# Shaping a minibinder against a bacterial DUF3303 protein

The binder covers a surface of a bacterial DUF3303 domain-containing protein that runs from the end of a helix, through a loop, and onto a strand.

Target sequence: MTFLMHWQFKTGYHEQAARRFMSTGAPMPEGCSSWTRYHAPGSVEGWIIVETDDAGVCYEHAAEWAEFLNWTVTPVFPDEQAGALISKVYS

Starting minibinder, 86 residues: RSYVEQTISSLQQAIGYARDELDRAPDGLSPEMVAILLSGAREMLRKARRLLRRLERDPDADPEHIRQLREIIVETRGIIRRLEAQ

Predicted starting complex, target first:
Amino acid sequence: MTFLMHWQFKTGYHEQAARRFMSTGAPMPEGCSSWTRYHAPGSVEGWIIVETDDAGVCYEHAAEWAEFLNWTVTPVFPDEQAGALISKVYS
Amino acid sequence: RSYVEQTISSLQQAIGYARDELDRAPDGLSPEMVAILLSGAREMLRKARRLLRRLERDPDADPEHIRQLREIIVETRGIIRRLEAQ
């Protein structure tokens, strides 16, 4: 299952968050099959695309960074999967 | 990217950052920077060791990933020693 993890810096935590990211690499915890991170310009917000069968991975990562970051975690669906579900709902 | 590949890449970037900071300050880093880098390096070491143990038990693991994690562990230990000598 694919999740879009959206993060943004908490006010006053920009330098702390950036330094911890640089010093650790901020990898996702074990339990996902893939992850990729994108930064908006300035790194004040960004997104991680996570493939996992255990949403607890998303919870764990968000909690690890909760001092520095606000999070929104959203399950997301590619066109093929969404189309199949739409057809089922509106049959 | 696979979880292992993306995780190795992120750890390698953090190693590079720590090394560059140490090389840029031959007379020593500030105590604040030492604390930041040391905390990060210890976290990297824990995560790299945990992932390596998982891969060593996995018959389908890519040998190149195992080699890269062993190298990451050696490099991270070296960074910790340099930071502790500050």

Binder helix 1 lays Y3 against target residues M28 to E30, C32, S33 and W35, while Q6, T7 and S10 surround target W35. On helix 2, I36 meets target R19, and E43 and M44 meet target T24. Residues belong to the binder unless labeled as the target's.

All complexes here are modeled, so structures and binding outcomes are predictions, not measurements. Each variant is built from and compared with the incumbent, the best design so far.

## Helix 1 beside target W35

Carrying S2N+Q6W+S10I+Y17S, the binder is predicted to attach far less firmly. Q6 and S10 originally rest on target W35, and Y17 on target M22 and S23. Enlarging the first pair may crowd the tryptophan, but the model finds no reliable placement to confirm this. The starting design stays.

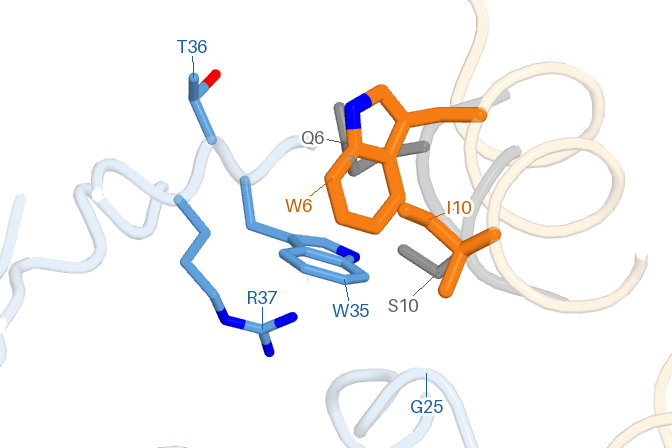
S10I and Q6W near target G25 and W35, with old side chains gray, new ones orange and target residues blue. Dashes in these pictures mark polar contacts in a single prediction; the description keeps to bonds found in a majority of the models.

After Q6W+T7F+L11Y+I36D, the binder is expected to hold on much more loosely than the incumbent, which stands. No dependable complex emerges. Phenylalanine cannot supply T7's hydrogen bond to target W35, and three new aromatic rings may overfill this helix face.

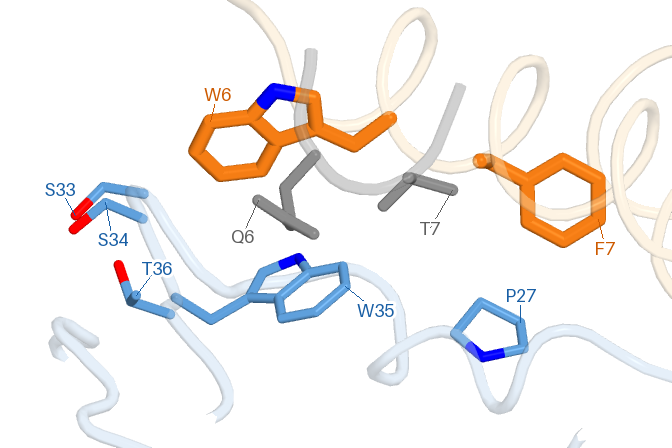
Q6W and T7F near target P27 and W35.

If we introduce S10I+Y17F+M33E+A41M, the prediction is far looser binding, and the variant is dropped. Its pose is uncertain. Branched isoleucine may fit poorly where serine lies against target G25 and W35, although any of the substitutions could contribute.

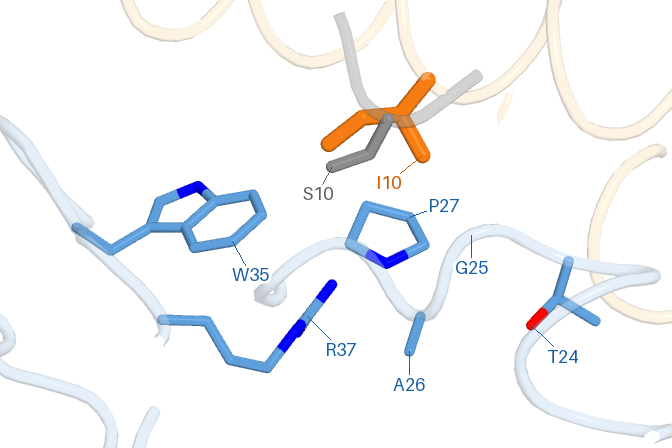
S10I beside target G25, P27 and W35.

## Helix 2 and the target's helix and loop

Applied to the incumbent, L37R disfavors predicted binding and is discarded. Leucine only grazes target S23, whereas arginine hydrogen-bonds to the backbone of target M22. M33 gains contact with target R19 and R54 pairs with target E30, but Y17 leaves target S23. The added contacts do not explain the decline, though stripping water from arginine may cost more than they repay.

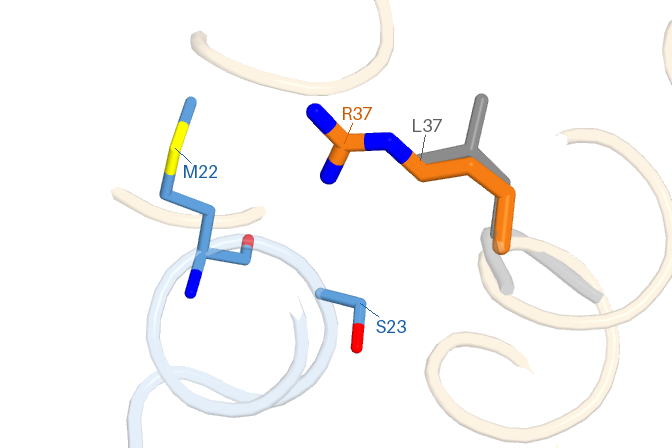
L37R beside target M22 and S23.

Introduced into this binder, S10A+L37P+R50M+L51E is a large predicted setback, leaving the incumbent unchanged. The substitutions replace side chains touching target G25, W35 and E30, and no trustworthy pose results. Proline is a plausible cause, since it lacks the backbone hydrogen needed within helix 2.

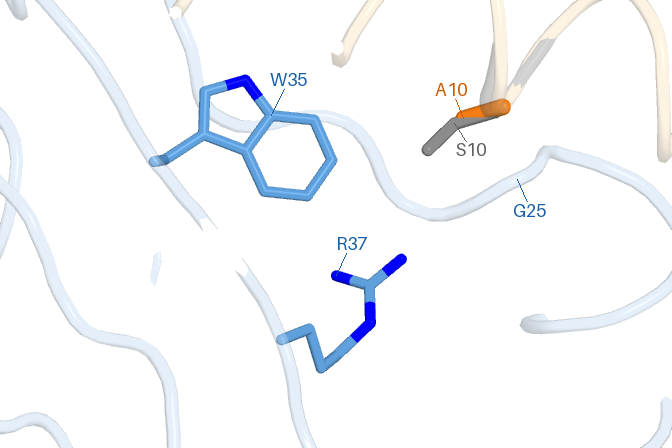
S10A near target G25 and W35, with the variant laid onto the earlier design's pose.

With Y3K+L11V+M44Q+R54D, the binder is predicted to attach much less firmly, and the set is rejected. Y3 normally packs along the target loop and hydrogen-bonds to the backbone of target M28 and E30. Flexible lysine probably cannot replace that ring and hydroxyl, though the new contacts are unresolved.

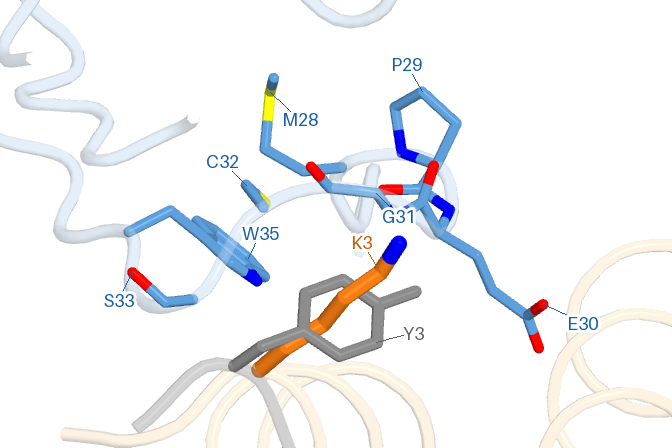
Y3K near target M28, E30 and W35, superimposed on the earlier design's pose.

After M44V, the modeled binder holds on more tightly than the incumbent. Valine keeps methionine's contact with target T24, and R1 gains a backbone hydrogen bond with target W35. A compact side chain may fill this spot with less flexibility to lose on binding. This variant becomes the incumbent.

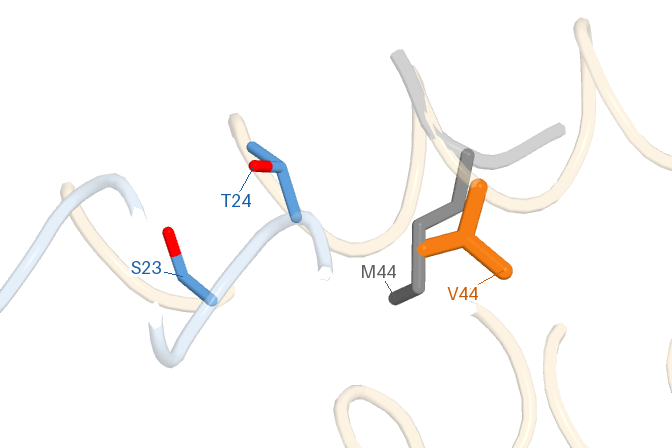
M44V beside target S23 and T24.

## The N-terminal end and the target strand

If we introduce S2H+Y3I+S10F+A14H, we see far looser computed binding, so the incumbent remains. The complex cannot be placed reliably. Isoleucine removes Y3's ring and hydroxyl, while bulky rings replace small residues facing target T24, G25 and W35, perhaps holding the helix away.

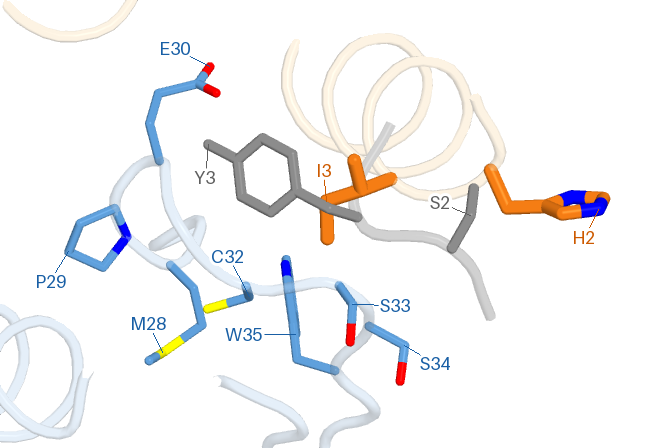
Y3I and S2H near target M28, S33 and S34.

Applied to the incumbent, S2T+Q6K+T7V+V44L weakens predicted binding and is set aside. K6 hydrogen-bonds to the backbone of target W35, but V7 trades threonine's hydrogen bond for packing against target P27 and W35. L44 loses target T24, and Y3 loses its packing on target M28 and backbone bond with target S33. Gains elsewhere, including a hydrogen bond from Y17 to target R19, apparently fail to compensate.

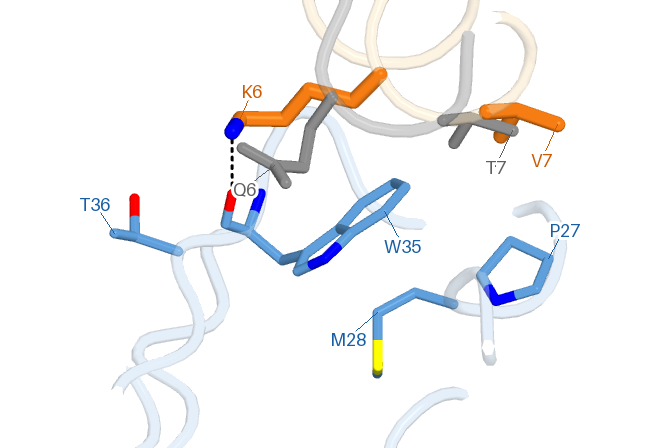
T7V and Q6K near target P27 and W35.

Introducing Y3I+Q6I+I36V+R54K is a severe setback for predicted binding, and nothing is kept. There is no credible pose to inspect. Losing Y3's broad contact with the target loop is again a likely cause, although the side chains meeting target W35 and R19 change too.

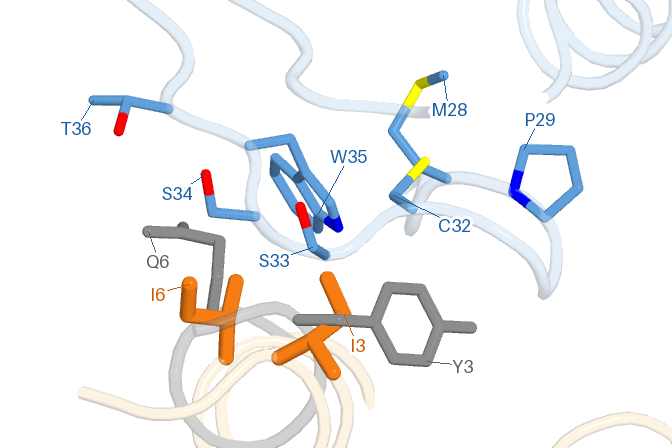
Y3I and Q6I near target M28, S33 and W35.

## The polar rim and the central helix face

Carrying R1G+S2N+I36E+E43Y, the binder is expected to attach more firmly. Where I36 simply touches target R19, E36 also forms a salt bridge with target R20 and a hydrogen bond to target S23. Y43 replaces a negative charge near target E64 with a hydrogen bond to it, and lies against target T24 and P27. N2 settles on target S34.

Better charge matching plausibly outweighs the loss of R1's backbone bond and of K47's contacts, including its salt bridge with target E64. All four substitutions enter the incumbent.

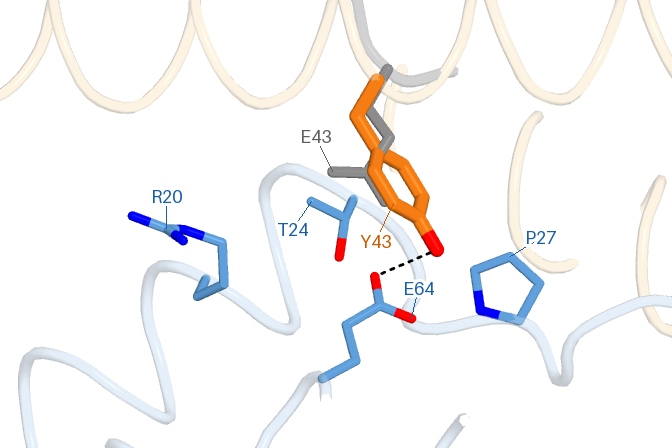
E43Y among target R20, T24, P27 and E64.

After N2Q+S10N+E36N+R54N, the predicted hold is far looser than that of the incumbent, which stays. N10 adds a hydrogen bond to the backbone of target G25, but T7 loses its bond to target W35. Neutral N36 and N54 give up salt bridges with target R20 and E30, although N54 still hydrogen-bonds to the latter. The lost charge pairs may account for much of the decline.

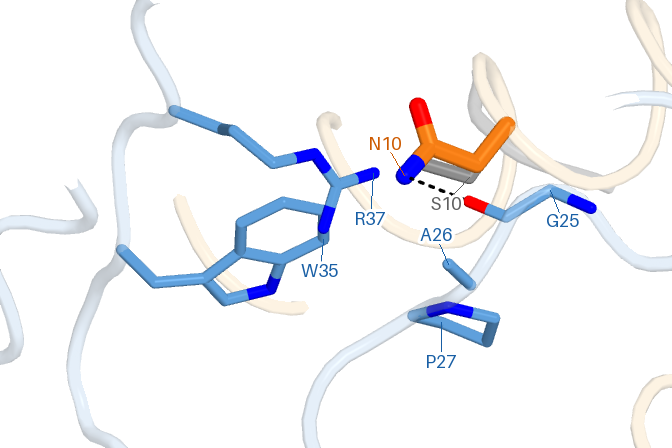
S10N beside target G25, P27 and W35.

If we introduce Y3D+S10T+E36I+R54V, modeled binding becomes much looser, and the variant is discarded. Its arrangement is unresolved, but the chemistry suggests reasons: aspartate puts negative charge near target E30 in place of Y3's ring, and neither I36 nor V54 can form a salt bridge.

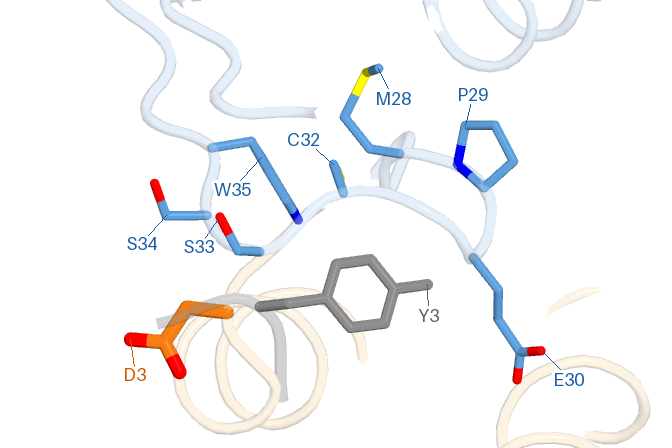
Y3D near target M28, E30 and W35, overlaid on the earlier design's pose.

Applied to the incumbent, T7L+L11N+A14T+A41R disfavors computed binding and is not retained. T14 extends alanine's contact with target T24 to target S23, whose backbone accepts a hydrogen bond from R41. However, L7 rests on target P27 without threonine's bond to target W35, and S10 loses target G25 and W35. Helix 1 may therefore sit less snugly.

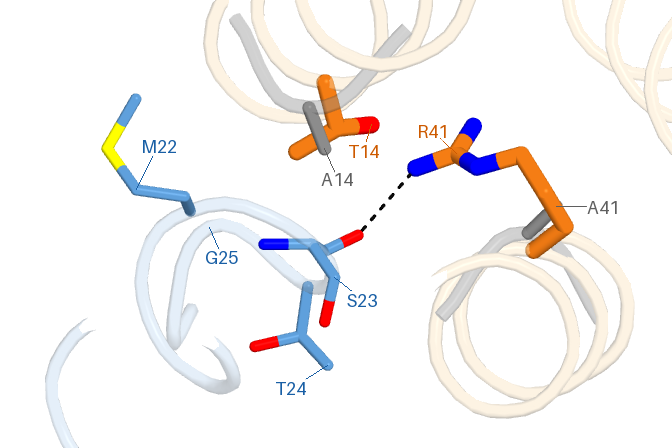
A14T and A41R near target S23 and T24.

Introduced into this binder, G1S+Q6N+S10A+R19E is a predicted improvement. N6 preserves glutamine's packing and hydrogen bond at target W35, and A10 preserves serine's contacts with target G25 and W35. N2 gains hydrogen bonds to the backbone of target S33 and W35, and T7 reaches target P27. S1 merely brushes the strand, and binder position 19 has no steady contact before or after.

Shorter side chains may let helix 1 seat closer, though no substitution is isolated. S10A also appears in the rejected proline variant, so a poor set need not condemn each member. This variant becomes the incumbent.

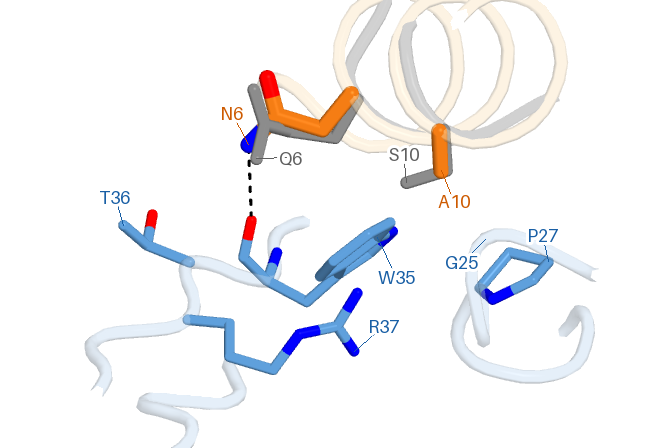
S10A and Q6N near target G25, P27 and W35.

Carrying N2H+Y3A+E36I+K47L, the binder is predicted to attach far less firmly. H2 still touches target S34 but loses asparagine's hydrogen bonds to the strand. A3 keeps the backbone bond with target S33 yet cannot reach target M28 to E30, and I36 loses target R20 and S23. L47's new contact with target P27 seems a poor exchange, and the incumbent stands.

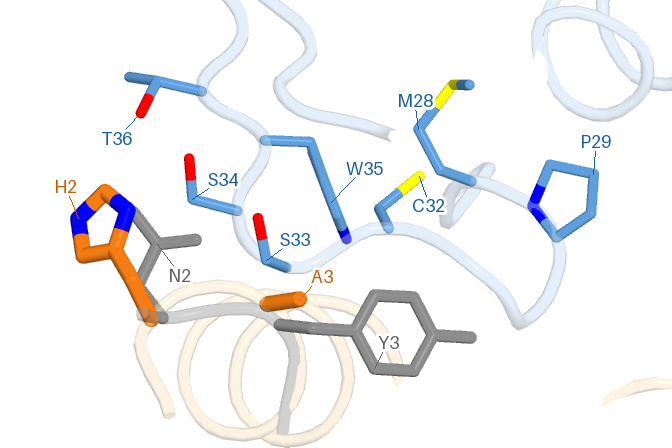
Y3A and N2H near target M28, S33, S34 and W35.

## The whole interface

The best design combines M44V, R1G+S2N+I36E+E43Y and G1S+Q6N+S10A+R19E, leaving serine at position 1. Its predicted binding is far better than the starting design's, and its interface is modeled with confidence.

Final sequence: SNYVENTISALQQAIGYAEDELDRAPDGLSPEMVAELLSGARYVLRKARRLLRRLERDPDADPEHIRQLREIIVETRGIIRRLEAQ

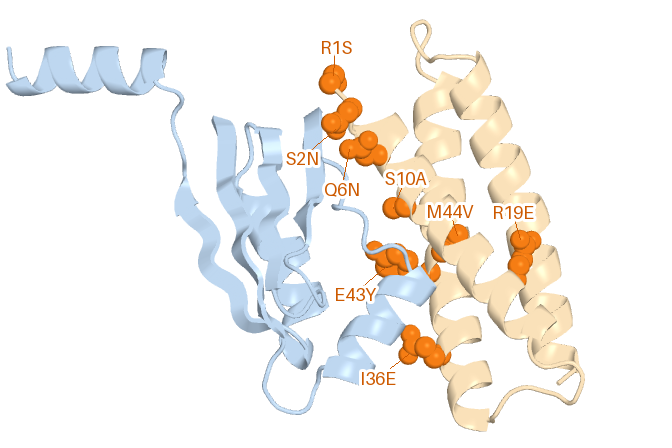
The final complex, with the target pale blue, the binder pale orange and side chains that differ from the start as orange spheres.

Along the target's loop and strand, the predictions favor tyrosine at binder position 3, asparagines at 2 and 6 that hydrogen-bond to the backbone, and threonine at 7 bonding to target W35. Small residues suit positions 10 and 14, while Y17 covers target M22 and S23.

On helix 2, they favor glutamate at 36 facing target R20, tyrosine at 43 facing target E64, compact valine at 44 against target T24, and arginines at 50 and 54 beside target E30. Only the valine's benefit is isolated by a single substitution.

The predictions argue against replacing Y3, crowding position 10, making position 7 nonpolar or removing the E36 and R54 salt bridges. They also caution against arginine at 37, where an extra hydrogen bond comes with weaker modeled binding.